Binder design against a bacterial DUF5615 domain-containing protein

An arginine in a target loop marks this site, lying between a largely nonpolar helical face and a strand that carries more arginines. The target is a bacterial DUF5615 domain-containing protein, and the binder is a helical miniprotein of 90 residues. Every structure and outcome here is computed, and none is measured.

Target sequence: MKILIDMNLSPDWVKVFEKYDIEAVHWCNIGSPCEKDTVIMEWARDNKYIVFTHDLDFGSLLAATGMETPSVIQVRTQNILPTSIENLVIFALRQFASELDSGALVTVDKAQSRVRILPIRRD

Starting binder: DDLREYLEEILDLIDKLEELVDRKADRFDKDFLRSELGQLKDIVEDLLDEVDGDDDDGSRFKGRSREKIMSIAEYIEDVAEEILEELESN

A model of the two together, with the target as the first chain:
Amino acid sequence: MKILIDMNLSPDWVKVFEKYDIEAVHWCNIGSPCEKDTVIMEWARDNKYIVFTHDLDFGSLLAATGMETPSVIQVRTQNILPTSIENLVIFALRQFASELDSGALVTVDKAQSRVRILPIRRD
Amino acid sequence: DDLREYLEEILDLIDKLEELVDRKADRFDKDFLRSELGQLKDIVEDLLDEVDGDDDDGSRFKGRSREKIMSIAEYIEDVAEEILEELESN
Repeated sequence: MKILIDMNLSPDWVKVFEKYDIEAVHWCNIGSPCEKDTVIMEWARDNKYIVFTHDLDFGSLLAATGMETPSVIQVRTQNILPTSIENLVIFALRQFASELDSGALVTVDKAQSRVRILPIRRD
Repeated sequence: DDLREYLEEILDLIDKLEELVDRKADRFDKDFLRSELGQLKDIVEDLLDEVDGDDDDGSRFKGRSREKIMSIAEYIEDVAEEILEELESN
């Protein structure tokens, strides 16, 4: 499992994932801080990374393109600091690890985690 | 048509959610939820512009474009319903 951390989340998440033996990189070490979400998403797909984001745009892009990968884990919480939501994120990754390896959008809020199997909507 | 009506119904849902956030949301979450609802609204308004096609560009939305618009709309509705569930779970 490899995690690509989007620009809207702290680089400190890299050390958090390493603590749980999860490989992670932050986009600031890969490409332009102003890069388009489509480019970030294609890079993640091509390199087999799961995108970790706070942004709704990746989900909308998956719906628009019908892509089967990359998988995305999206947090929908006000507080996105690792010290506050680390356990929530790790639990969701473990709960849906199989789905995330095959292509899924996992959304996480304060109450629960949800999974959508990719591609989003075929009707 | 049915797609335009569906998009308008989603906009109505988002408007109702904005009102609910203003009355019900915890002050710690209010700005975050407003930002999310604003993003959803912007997407739906863009989809409505594509559906409404003001001139010759309307012919670009045959079949396939309609399918893509519907897929996005259904995803946006799902996200809006998730926000509603979050507001009601307090």

That arginine is target R76, which initially meets binder F32, E36 and E86. The binder's second helix also covers target L56, while its third runs from target A63 and A64 to R114 and R116. Replacements always refer to the binder. Each mutant is made from and compared with the reference, the best design so far.

1. S35W/V79F enlarges two side chains: S35 in helix 2 has no stable target contact, and V79 in helix 3 grazes target R116. The pair is predicted to be tolerated, and the reference stands. W35 reaches target H54 and F79 meets target L56 and R76, while binder E36 leaves L56. The added contact brings no net gain.

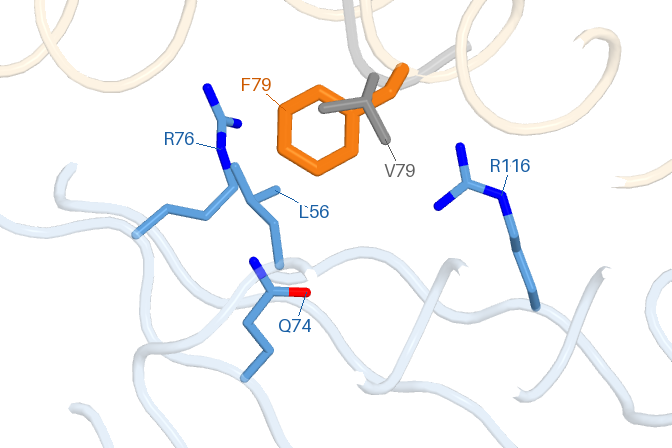
V79F near target L56, Q74, R76 and R116, with the old side chain gray, the new one orange and target residues blue. Each close-up shows one of several predicted models, with close polar atoms joined by dashes; only those that persist from model to model count as bonds in the text.

2. Y75K/I83A alters helix 3, where Y75 lies across target G59, S60, A63, L105, R116 and I120, and I83 brushes target R76. The mutant ranks far lower and has no reliable pose. Putting a charge in place of a ring on this mostly nonpolar patch is the likely cause, though I83A may contribute.

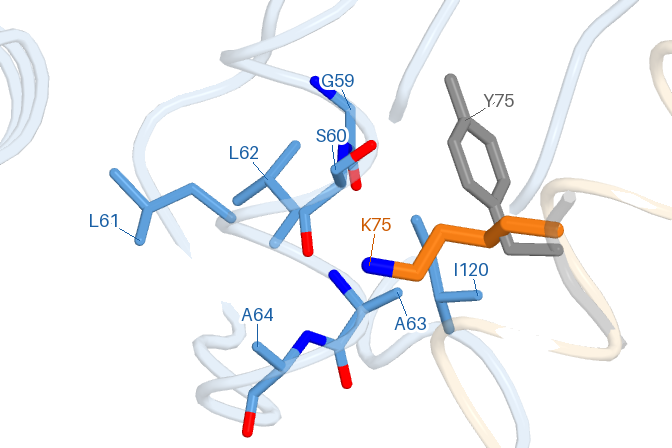
Y75K, laid onto the reference pose, with target G59, S60, A63 and I120.

3. E74D shortens a helix 3 acid that rests against target R121 and forms a salt bridge with it. The ranking hardly moves, so the reference stays. D74 only skims target R122, binder M70 gains contact with that arginine, and Y75 loses target I120. The bridge from position 74 appears dispensable.

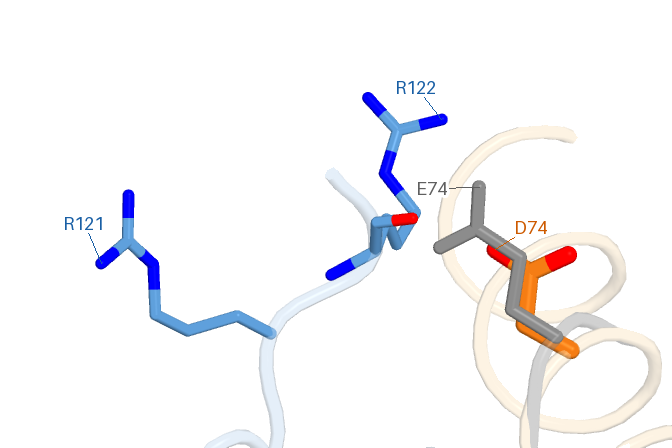
E74D with target R121 and R122.

4. F32R/E36V/E74D combines that shortening beside target R121 with two helix 2 replacements. F32 covers target R76, T77 and Q78, and E36 touches target L56 and pairs with R76. This mutant is far inferior by the score and cannot be placed with confidence. Removing an acid and adding a positive charge beside R76 plausibly turns attraction into repulsion.

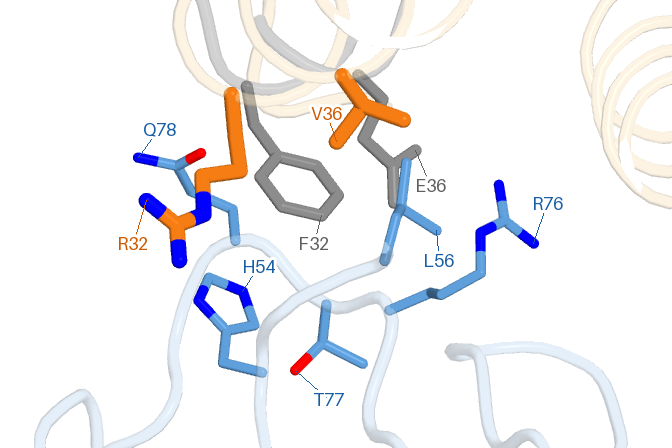
F32R/E36V, laid onto the reference pose, with target H54, L56, R76, T77 and Q78.

5. L40E puts an acid in place of a helix 2 leucine that sits against target L56. It is predicted to be damaging. No dependable pose results, probably because a carboxylate is costly to bury against a leucine.

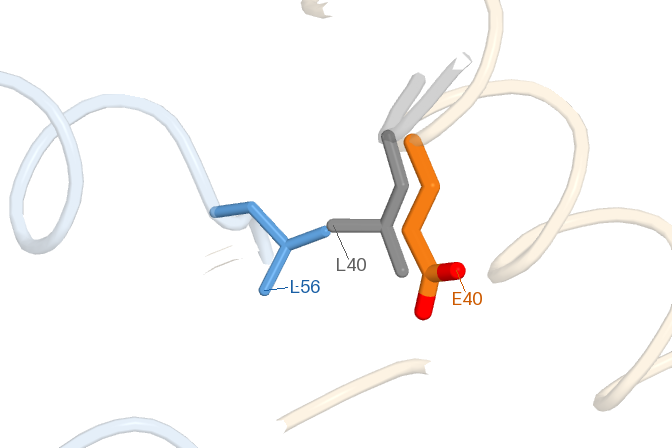
L40E with target L56.

6. S71N/Y75F/S89A changes three helix 3 residues. S71 lightly touches target A63 and R121, Y75 spans the patch around target G59 and L105, and S89 has no lasting contact. The mutant ranks about level and is not kept. F75 holds the patch except for target R116, N71 makes only glancing contacts, and binder E74 gains a bridge to target R122. In this setting the ring alone seems sufficient.

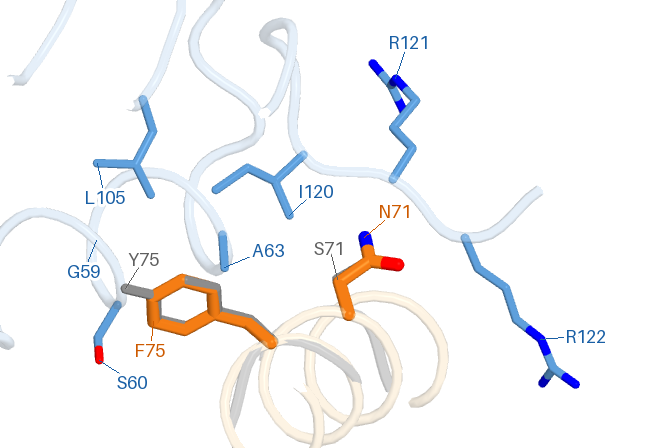
S71N/Y75F with target G59, S60, A63, L105, I120, R121 and R122.

7. D29Q/E36I/E82D alters three acids: D29 pairs with target K110, E36 with target R76, and E82 in helix 3 with target R76, R114 and R116. The combination is predicted to be severely damaging, and its placement is uncertain. Weaker charge pairing is a reasonable explanation, but the replacements cannot be judged separately.

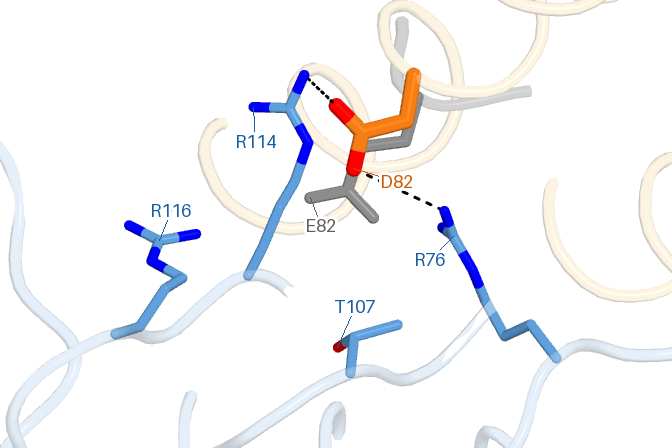
E82D with target R76, T107, R114 and R116.

8. E36F changes only the glutamate that touches target L56 and bridges to target R76. It ranks far lower, with no convincing pose. Although a ring might suit L56, it cannot balance the arginine's charge and may be too bulky.

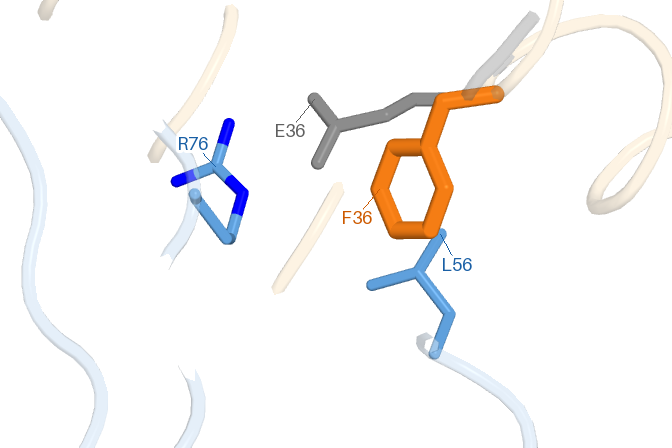
E36F, laid onto the reference pose, with target L56 and R76.

9. S71N/I72G replaces neighbors in helix 3, where S71 grazes target A63 and R121 and I72 rests on target A63 and A64. The mutant is far superior by the score and becomes the reference. N71 forms a hydrogen bond to the backbone of target R122, and G72 scarcely touches the alanines. Binder Q39 gains a hydrogen bond to the target L56 backbone, binder I43 meets target S60, and binder R60 meets target D57. The salt bridges from binder E85 and E86 lapse, as does the contact of Y75 with target I120. Less bulk at 72 may let the helices settle closer. S71N brings no gain in mutant 6, which points to glycine or the pairing, but G72 is never tested alone.

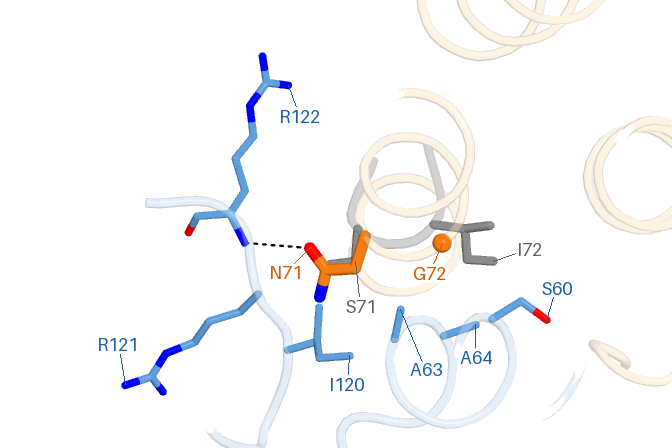
S71N/I72G with target S60, A63, A64, I120, R121 and R122.

10. Y75F removes the hydroxyl from the ring lying on target G59, S60, A63, L105 and R116. This time the replacement ranks far lower. F75 keeps those contacts and adds target I120, while binder R60 loses target D57, which hardly explains so large a drop. Given mutant 6, the hydroxyl's value seems to depend on the surrounding design.

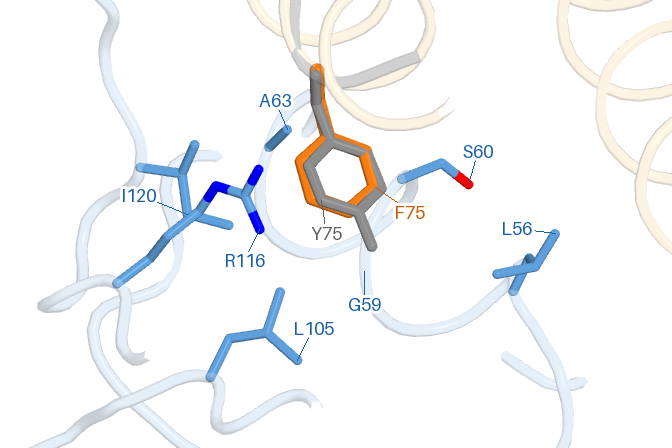
Y75F with target L56, G59, S60, A63, L105, R116 and I120.

11. L40M exchanges the branched side chain on target L56 for an unbranched one. It is inferior by the score. M40 still touches L56 and binder V79 joins it, but binder E36 and Q39 no longer pack there. Leucine's shape may support the neighboring contacts better.

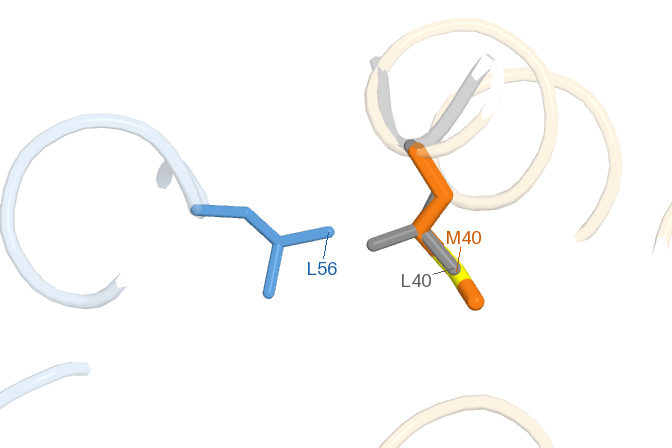
L40M with target L56.

12. S59N changes a binder loop residue with no persistent target contact. It is predicted to be advantageous and is carried forward. N59 makes no stable contact either, so the interface does not explain the gain.

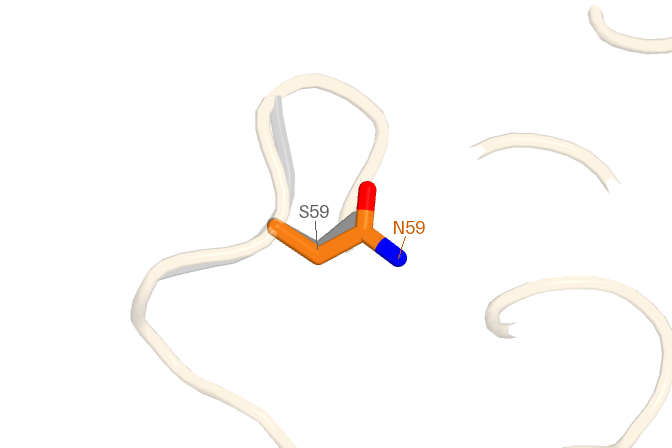
S59N, with no target residue close enough to draw.

13. E36I/R64K replaces the acid beside target L56 and R76 and a loop arginine resting on target T65. The mutant ranks far lower. I36 keeps L56 but loses the salt bridge, K64 only brushes target A64 and T65, and binder E86 sits near the like charge of target D109. The lost bridge is a likely contributor, in line with mutant 8.

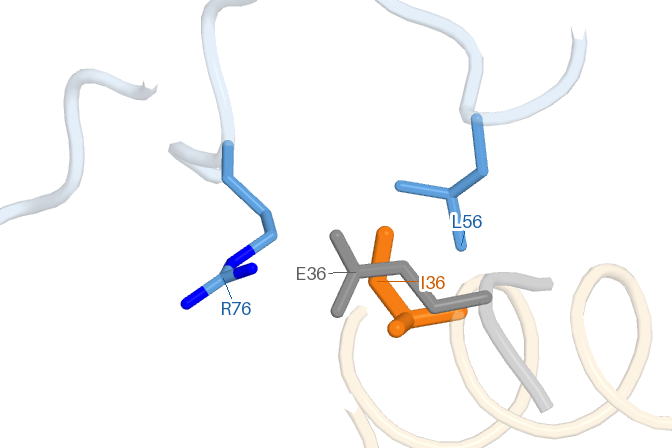
E36I with target L56 and R76.

14. R64H alone changes the loop residue on target T65. The replacement is predicted to be damaging. H64 lies against target A64 instead, and this small polar ring may cover the end of the target helix less well.

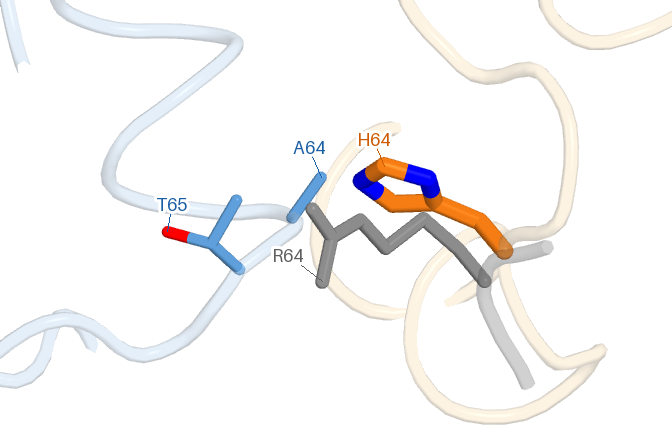
R64H with target A64 and T65.

15. N71P/D78E alters helix 3, where N71 now only skims target A63, I120, R121 and R122, and D78 pairs with target R116. By the score, the mutant is far inferior. E78 keeps the bridge and P71 meets target R122, but binder K68 loses target T65. Proline lacks a backbone amide hydrogen and may distort the helix, though its effect is not isolated.

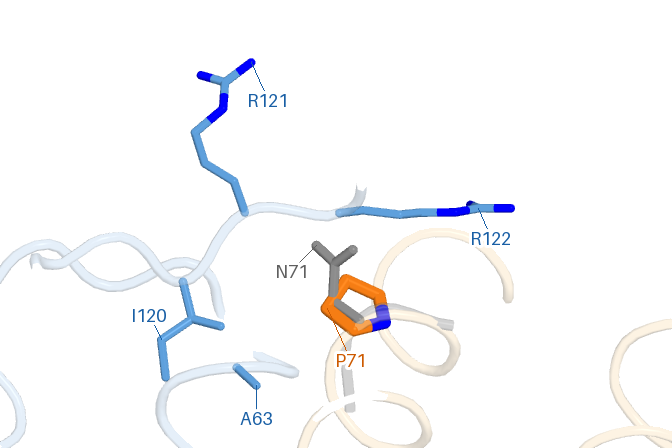
N71P with target A63, I120, R121 and R122.

16. L40F/K68R/V79K changes L40 on target L56, K68 on target A64 and T65, and V79 at the fringe of target R76. It ranks far lower, and no pose is trustworthy. Crowding at L56 or a new positive charge near R76 could be responsible.

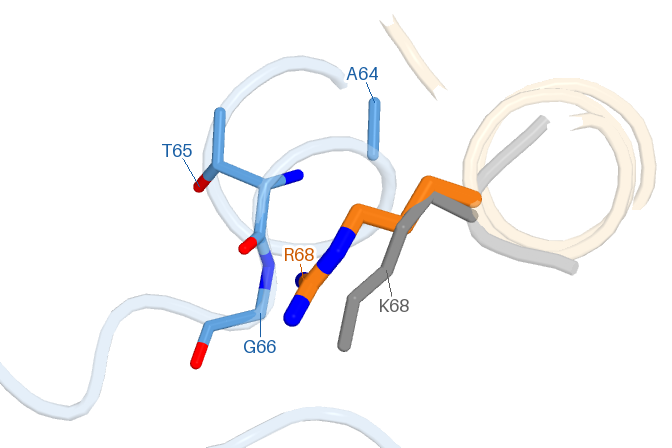
K68R with target A64, T65 and G66.

17. F32R/E36D/L40V reworks the helix 2 face that covers target L56, R76, T77 and Q78. The set is predicted to be strongly damaging. R32 retains T77 and Q78, with a backbone hydrogen bond to the latter, but brings its charge close to R76. D36 preserves both the bridge and the L56 contact, while V40 hardly reaches L56. Repulsion and looser packing probably outweigh what is retained.

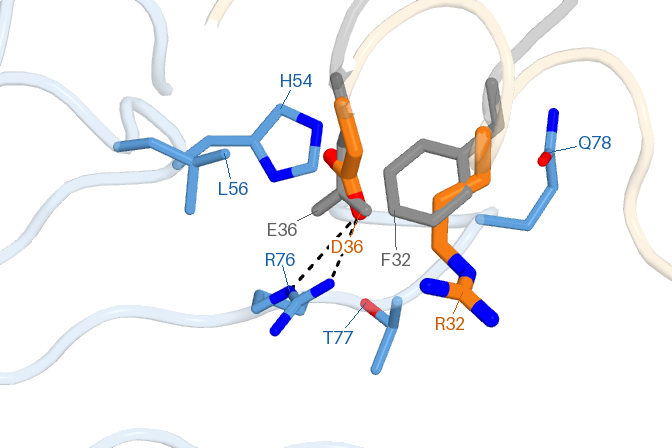
F32R/E36D with target H54, L56, R76, T77 and Q78.

18. F32W/E82R enlarges the ring on target R76, T77 and Q78 and reverses the charge paired with target R76, R114 and R116. The result ranks far lower. W32 keeps the same partners, whereas R82 loses the bridges and lies against the like-charged R114. Binder Y75 also loses target R116. Charge reversal is the more likely cause, but tryptophan is untested alone.

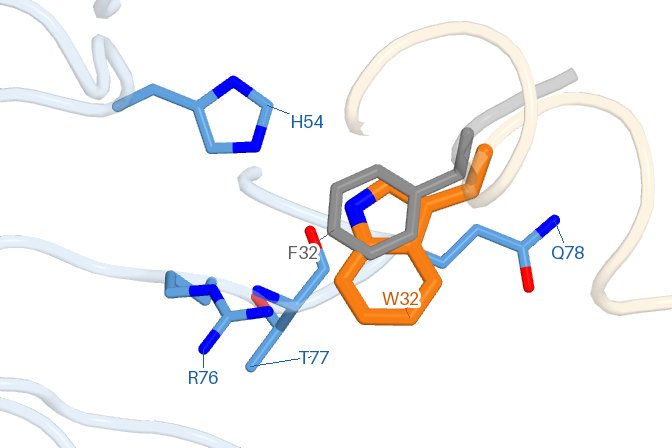
F32W with target H54, R76, T77 and Q78.

19. S35W/R64F/K68Q replaces S35, which has no stable contact, R64 on target T65, and K68 on target A64 and T65. The mutant ranks higher and becomes the reference. W35 rests on target H54 and D55, F64 covers target L61, A64 and T65, and Q68 keeps A64. Binder E86 regains its bridge to target R76 while nearing target D109, and binder E36 and Q39 lose their contacts with target L56. Broader aromatic packing may explain the gain, though no replacement can take sole credit.

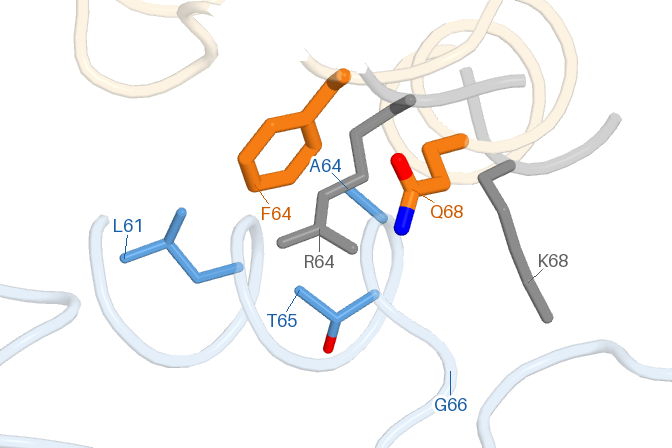
R64F/K68Q with target L61, A64, T65 and G66.

This last reference is the best design overall. It carries S35W/S59N/R64F/K68Q/S71N/I72G, ranks far higher than the start, and has a confidently predicted interface.

Final binder: DDLREYLEEILDLIDKLEELVDRKADRFDKDFLRWELGQLKDIVEDLLDEVDGDDDDGNRFKGFSREQIMNGAEYIEDVAEEILEELESN

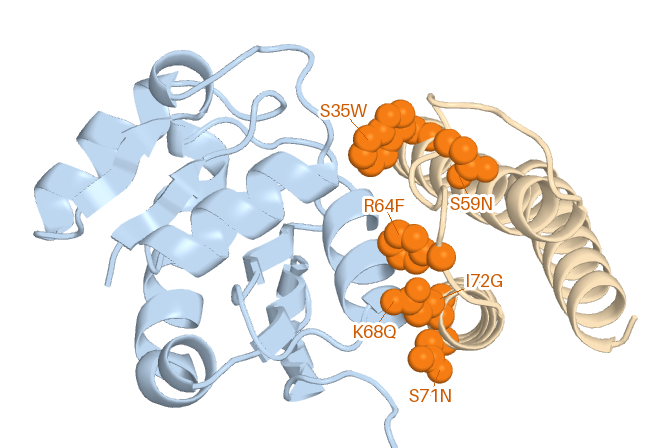
The final complex, with the target pale blue, the binder pale orange and side chains that differ from the start as orange spheres.

The predictions favor a binder that covers the target's helical face with nonpolar side chains and meets its arginines with acids. Binder Y75 spans the patch around target G59, A63 and L105, and tyrosine is preferred to phenylalanine once N71 and G72 are present. Against target L56, leucine at position 40 outranks both methionine and glutamate. Binder E36 pairs with target R76 and binder E82 with target R114 and R116, while binder F32 covers the loop bearing R76. The case for F32 and E82 rests on combined replacements only, and the salt bridge from binder position 74 appears optional.

Near target A63 and A64, the predictions favor glycine at binder position 72 together with asparagine at 71. They also favor aromatic rings at 35 and 64 as a set with glutamine at 68, and asparagine at 59 for no evident reason. They argue against positive charge at binder positions 32, 75, 79 and 82, a nonpolar residue at 36, histidine at 64 and proline at 71, although of these only E36F and R64H are tested singly.